# Nanobody swaps against a Thermoprotei AbrB/MazE/SpoVT family protein

Target: MASGVKPRRGSRGLPIETLPYKVRIYSNNQVLVPARLVRKLGIQNLRYAVVRIRIQDSVYTLHVKLLRTKYTDSRQFTIPKEIREKHGLSTNSEVEILDIGPPESPSQQATGSGAPG

Starting nanobody: QVQLVESGGGLVQPGGSLRLSCAASGFTLSFLTLGWFRQDPGKEREFVAALKKDGSSTAYADSVKGRFTISRDNAKNTLYLQMNNPKPEDTAVYYCARGWSFLTTYSASRFFYWGQGTQVTVSS

In silico complex, binder last:
Amino acid sequence: MASGVKPRRGSRGLPIETLPYKVRIYSNNQVLVPARLVRKLGIQNLRYAVVRIRIQDSVYTLHVKLLRTKYTDSRQFTIPKEIREKHGLSTNSEVEILDIGPPESPSQQATGSGAPG
Amino acid sequence: QVQLVESGGGLVQPGGSLRLSCAASGFTLSFLTLGWFRQDPGKEREFVAALKKDGSSTAYADSVKGRFTISRDNAKNTLYLQMNNPKPEDTAVYYCARGWSFLTTYSASRFFYWGQGTQVTVSS
């Protein structure tokens, strides 16, 4: 029994594994951040994030809690009710995640320890 | 767990060259926008150069265009700044930084992980 090979090589930038990506809202009003993207971004340790999201013709900057799963590095976060109501979003509505980063950047403290000599 | 470590700073003569390195860990550098900034004592950090996630787009401050080149080595997860024909005004602490993946401007406020910095001194 030879198993077929299918190799998804990720050519052409599979949307789920890169930014930006489109995603549909789950019935619990949450959207997925795929595990491979979480690892590529290095955000496995974030409890909270800032997300830039496009909904129809509007772009929002959201401060969200990243929800974990027990078995994977994937994350989910909730689309705020105010935004869902403003745009008439429901289960399976599509949104586009433009960017994800930490809620507060340590960039203003990059020189906190002096480099030796 | 995200870490950026600069190296390669030091003294250089005007007209010479120097190559800065930034070793990255905890993320895939080819996926994100990376940049170099520099800072004089008592001043705000100044943008020097940026490289977009796919490596096809670069941006440079006007003061360094044609003299400095940003590049990366994905196998080593390392970002570089080649400094050719440096001038005394290029003397500064140079920082490697990682920012949002979808940037159209390169102010320091758009970058959220930073290295410790490496001193570059161009003799006068």

The target is an AbrB/MazE/SpoVT family DNA-binding domain-containing protein from Thermoprotei, possibly just one domain of it. Numbering is sequential along each chain and follows no antibody scheme.

The binder's CDR1 sits against the target's Glu17–Leu19 loop and the helix carrying Leu37, Lys40 and Leu41. CDR2 also reaches that loop, while CDR3 covers target strand residues Val50 and Asp99–Gly101, plus the adjoining Pro102. All structures and outcomes here are computed, so experiments might show something different.

## CDR3 along the target strands

The first candidate swaps binder phenylalanine 112, which rests on target Pro102, to lysine. The predicted call: worse, so the start remains the working design. The variant cannot be placed reliably, but a charged, flexible chain is probably a poor substitute for an aromatic ring against proline.

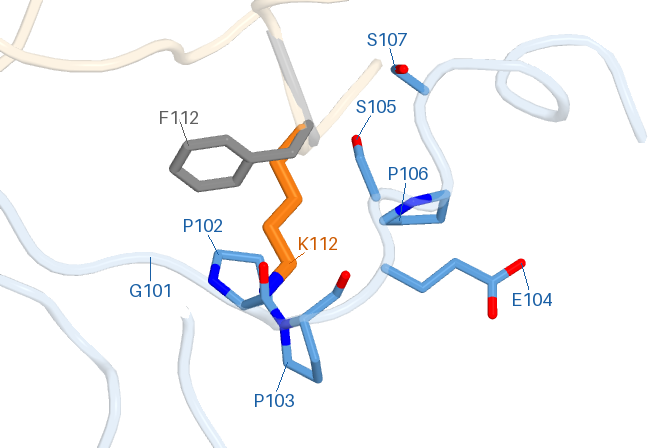
Phenylalanine 112 to lysine, overlaid on the earlier pose near target Pro102, with the old side chain gray, the new one orange and target residues blue. These views use one predicted model apiece and draw its polar contacts as dashes; a bond that most other predictions lack is treated as absent in the text.

Binder phenylalanine 102, which only grazes target Arg52, Leu98 and Asp99, goes to valine. This is predicted to leave the binder about as able to bind, and it is not kept. Val102 makes a backbone hydrogen bond to target Asp99, and the ring seemingly adds little in this pose.

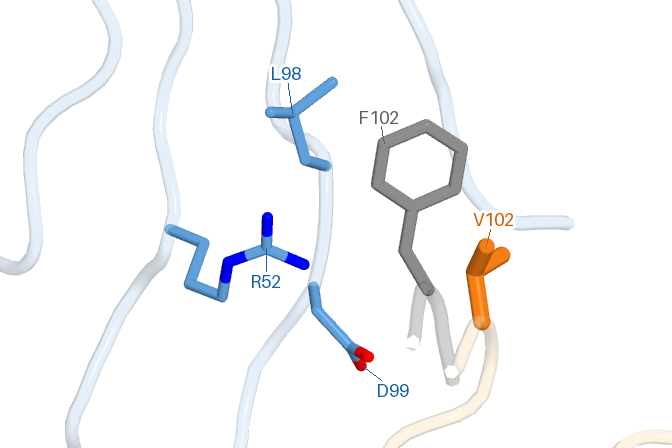
Phenylalanine 102 to valine, beside target Arg52, Leu98 and Asp99.

Next is binder tryptophan 100 to arginine, replacing a ring that lies across target Val50, Asp99, Ile100 and Gly101. All told, the variant is predicted to bind more weakly, and Trp100 stays. No dependable pose emerges, though losing a broad surface over this largely nonpolar patch is a plausible cause.

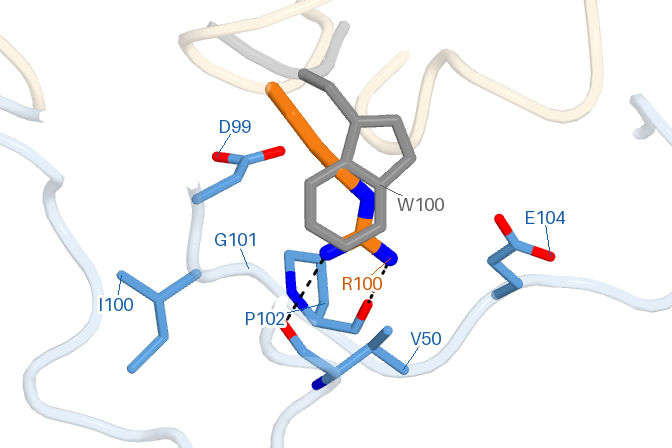
Tryptophan 100 to arginine, with target Val50 and Asp99–Pro102.

Binder serine 101 hydrogen bonds to target Asp99 through both backbone and side chain, and here becomes alanine. In terms of predicted binding, this is an improvement, and Ala101 enters the working design. Only the backbone bond remains. Perhaps the hydroxyl's bond does not repay the cost of taking it out of water.

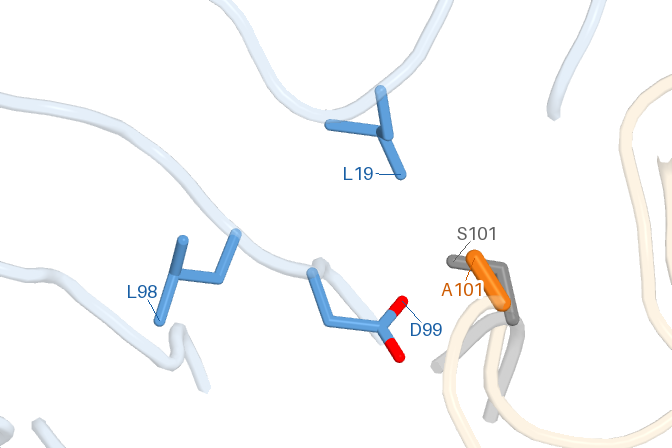
Serine 101 to alanine, near target Leu19, Leu98 and Asp99.

Two binder swaps come together: alanine 101 back to serine, and phenylalanine 112 to leucine. Ala101 has its backbone bond to target Asp99, and Phe112 now touches target Pro102 and Pro106. The expected effect is much weaker binding, so both are dropped. There is no trustworthy structure to inspect. Undoing the alanine gain and removing the ring could both contribute.

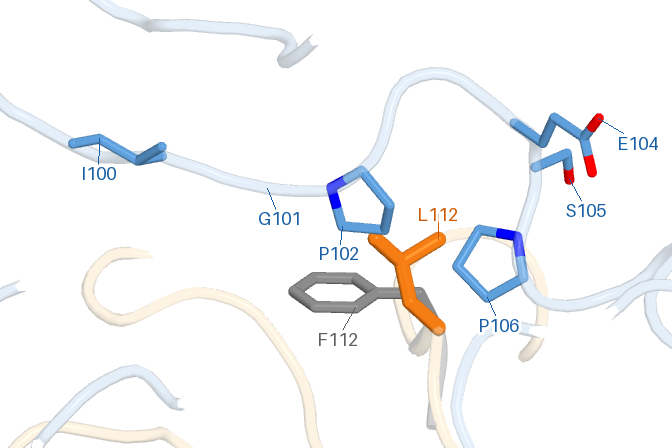
Phenylalanine 112 to leucine, overlaid on the earlier pose near target Pro102 and Pro106.

## CDR1 and the edge of the interface

Binder phenylalanine 27, which leans on target Leu41, goes to proline. The computation predicts weaker binding, and Phe27 stays. The variant's placement is uncertain, but proline removes the aromatic ring and restricts the backbone, either of which might disturb CDR1 at the helix.

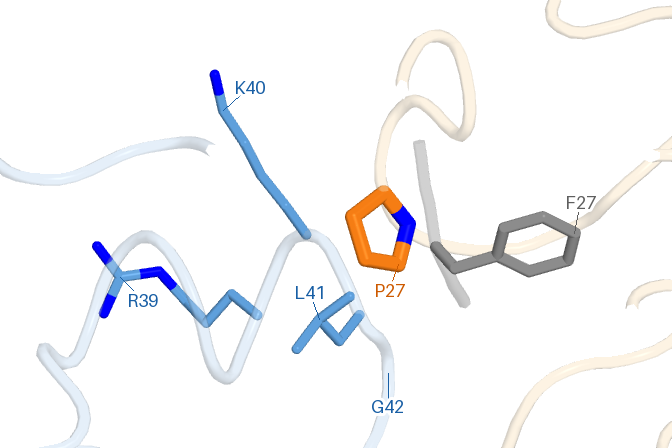
Phenylalanine 27 to proline, overlaid on the earlier pose beside target Arg39–Gly42.

Binder alanine 108 has no consistent target contact and is swapped to phenylalanine. The predicted call: no real difference, so the working design is unchanged. The ring does reach target Ser107, but a small polar residue outside the main site probably offers it little.

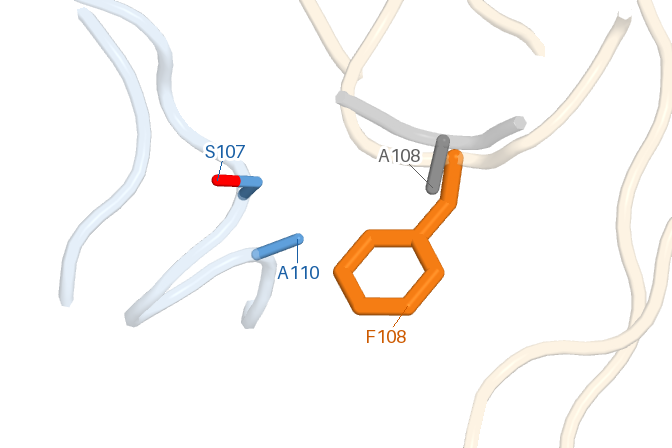
Alanine 108 to phenylalanine, with target Ser107 and Ala110.

The next candidate pairs binder leucine 34 to methionine with alanine 108 to leucine. Neither old residue steadily touches the target. The pair is predicted to leave the binder far better able to bind, and both swaps are kept. Neither new residue makes steady contact either, so the contacts do not explain the gain. Internal packing or loop support may change, and neither swap can be credited alone.

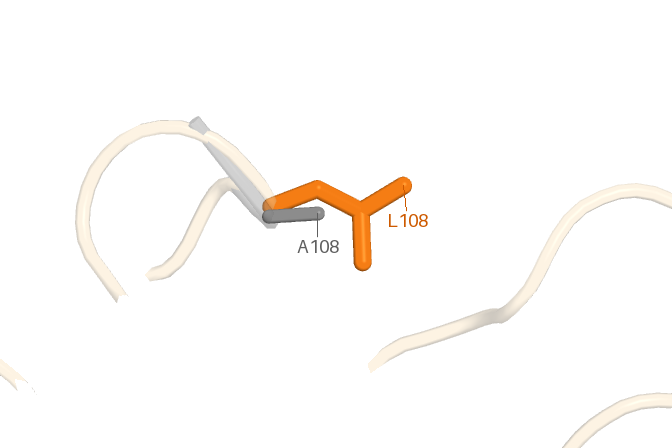
Alanine 108 to leucine, with no target residue close enough to draw.

## Around target Leu41

Binder arginine 98, which hydrogen bonds to the backbone of target Leu41, becomes glutamine. All told, this candidate binds far more weakly in the model and is set aside. Gln98 only brushes that leucine, and the pose shifts. The shorter chain apparently cannot keep the bond, and nothing evident compensates.

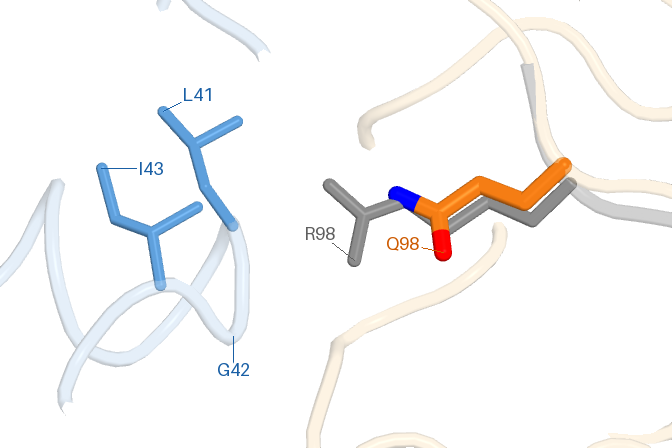
Arginine 98 to glutamine, near target Leu41, Gly42 and Ile43.

Binder phenylalanine 27, still against target Leu41, now goes to asparagine. For predicted binding, this is a large step backward from the working design, which stands. Asn27 merely skims target Lys40, Leu41 and Gly42. The binder shifts, losing both its Leu32 packing and its Arg98 hydrogen bond to target Leu41. This suggests that the ring helps hold its neighbors against the helix.

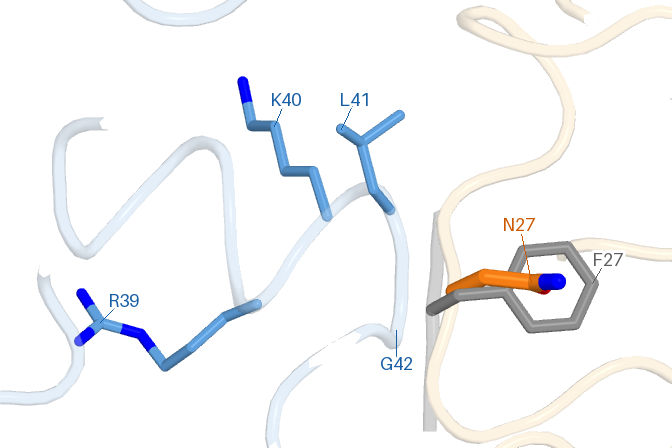
Phenylalanine 27 to asparagine, beside target Arg39–Gly42.

Binder arginine 98, with its bond to the target Leu41 backbone, is swapped to alanine. The expected effect is stronger binding, and Ala98 joins the working design. Alanine makes no steady target contact, but the pose shifts: binder Phe31 gains packing against target Leu37, and binder Tyr113 hydrogen bonds to the backbones of target Leu41 and Gly42. A very small residue may make room for this arrangement, whereas glutamine may lose the old bond while still being in the way.

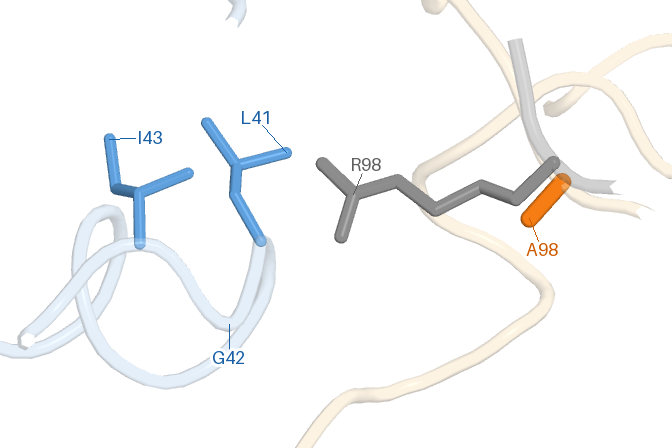
Arginine 98 to alanine, near target Leu41, Gly42 and Ile43.

## Across the strands, helix and loop

Binder tryptophan 100 to arginine is tried in this new background, where the ring still covers target Val50 and Asp99–Gly101. The computation predicts weakened binding, so Trp100 remains. Arg100 forms a salt bridge with target Asp99, packs against it and Val50, and hydrogen bonds to the backbones of target Val50 and Pro102. However, packing on target Ile100 and Gly101 disappears, as does a backbone bond from binder Phe102 to target Asp99. The new polar contacts seem not to repay those losses.

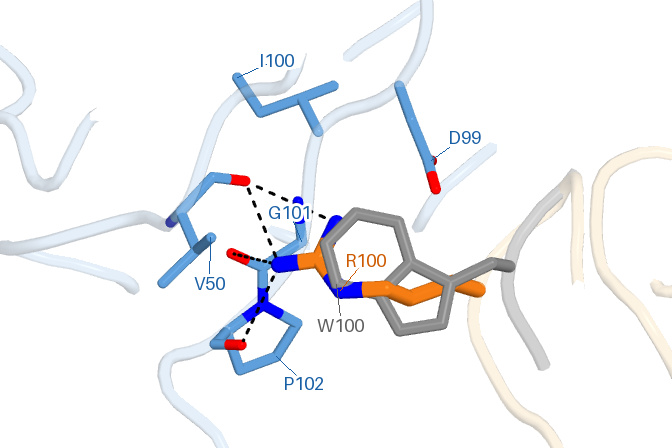
Tryptophan 100 to arginine, among target Val50 and Asp99–Pro102.

Binder phenylalanine 27, in contact with target Leu41, becomes methionine. The predicted call: worse, and the swap is dropped. Met27 makes only glancing contact with target Arg39–Gly42. Taken with proline and asparagine, this suggests that the position needs the ring's shape as well as its hydrophobicity.

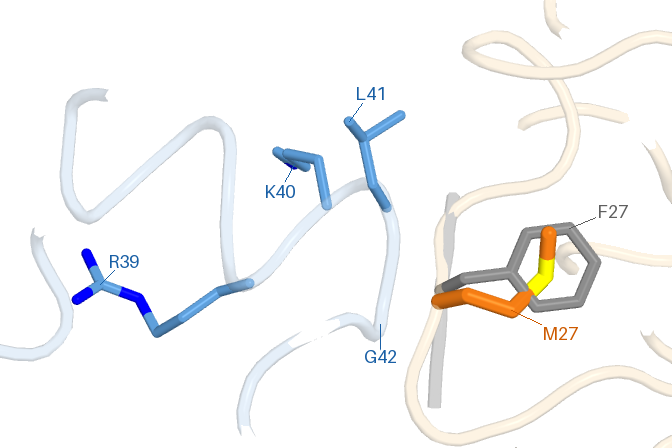
Phenylalanine 27 to methionine, beside target Arg39–Gly42.

Another candidate combines binder glycine 26 to asparagine with tyrosine 113 to leucine. Gly26 lightly touches target Arg39, Gly42 and Gln44, while Tyr113 bonds to the target backbone at Leu41 and Gly42. The pair is predicted to leave the binder far less able to bind, and neither is kept. No reliable pose is available. Leucine lacks tyrosine's hydroxyl, and replacing glycine could strain CDR1, but the effects cannot be separated.

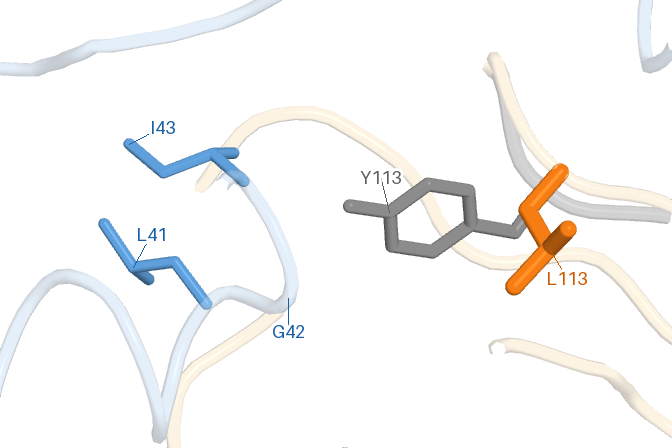
Tyrosine 113 to leucine, overlaid on the earlier pose near target Leu41–Ile43.

Binder phenylalanine 102 goes to tryptophan. By now Phe102 lies against target Leu19 and Pro20, with its backbone bonded to target Asp99. All told, the variant is predicted to bind about the same, so Phe102 stays. Trp102 keeps those contacts and adds a hydrogen bond to the target Leu19 backbone. Since valine is also neutral in the starting design, the backbone may matter more here than the side chain.

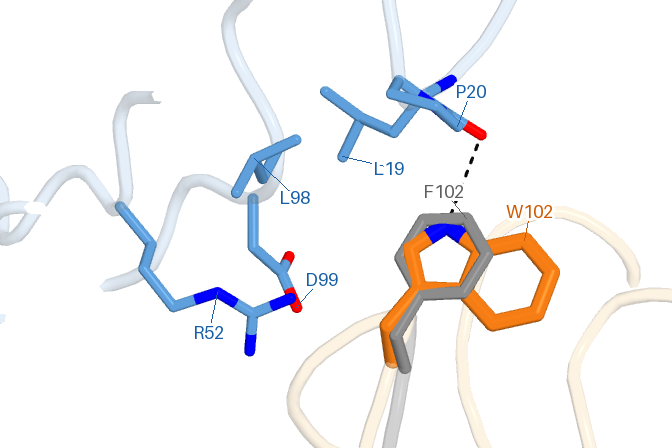
Phenylalanine 102 to tryptophan, with target Leu19, Pro20 and Asp99.

Binder phenylalanine 31 to aspartate comes with tryptophan 100 to phenylalanine. Phe31 touches target Thr18, Leu37 and Lys40, and Trp100 covers target Val50 and Asp99–Gly101. In terms of predicted binding, this is a large step backward, and both are discarded. The pose shifts, with Asp31 forming a salt bridge to target Lys40 but losing the other two partners. Phe100 touches the same residues as tryptophan. Lost nonpolar packing at position 31 is a reasonable suspect, though the smaller ring at 100 may also cost something.

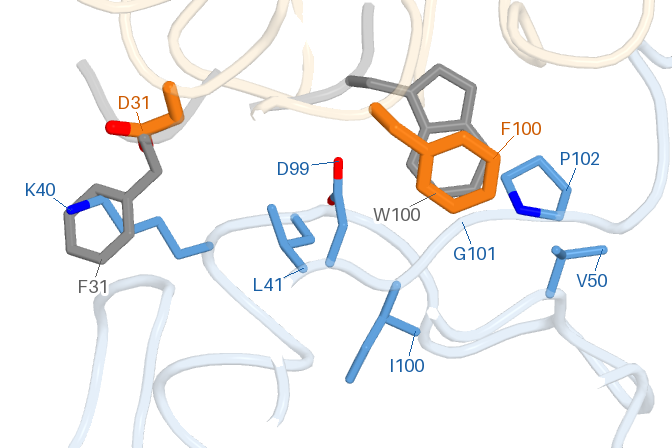
Tryptophan 100 to phenylalanine and phenylalanine 31 to aspartate, with target Lys40, Leu41, Val50 and Asp99–Pro102.

## The whole interface

The best design overall carries leucine 34 to methionine, arginine 98 to alanine, serine 101 to alanine and alanine 108 to leucine. It is predicted to bind far better than the start, with a confidently modelled interface.

Final nanobody: QVQLVESGGGLVQPGGSLRLSCAASGFTLSFLTMGWFRQDPGKEREFVAALKKDGSSTAYADSVKGRFTISRDNAKNTLYLQMNNPKPEDTAVYYCAAGWAFLTTYSLSRFFYWGQGTQVTVSS

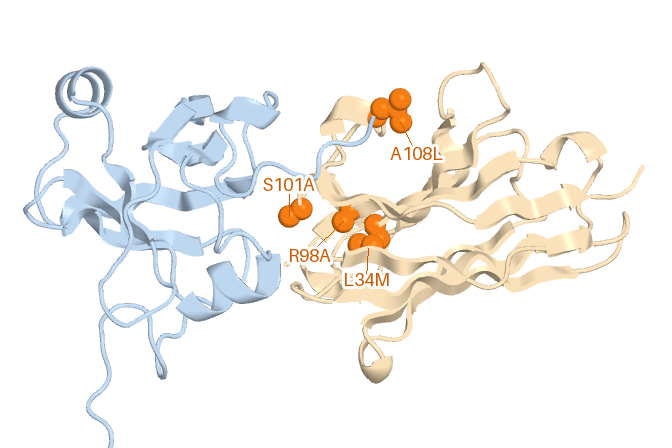
The final complex, with the target pale blue, the binder pale orange and side chains that differ from the start as orange spheres.

The predictions favor a binder that brings aromatic rings to this target: Phe27 on target Leu41, Phe31 against target Thr18, Leu37 and Lys40, Trp100 across the strands, and Phe112 on target Pro102. Hydrogen bonds surround them, from binder Thr28 to target Lys40, binder Lys53 to target Thr18 and Leu19, binder Tyr113 to target Leu41 and Gly42, and the binder backbone at 101 and 102 to target Asp99.

They also favor alanine at binder positions 98 and 101, and Met34 with Leu108 as a pair, while position 102 tolerates the hydrophobic alternatives tried. They argue against glutamine at 98, nonaromatic replacements at 27, and trading interface rings for charged side chains, even where a salt bridge forms.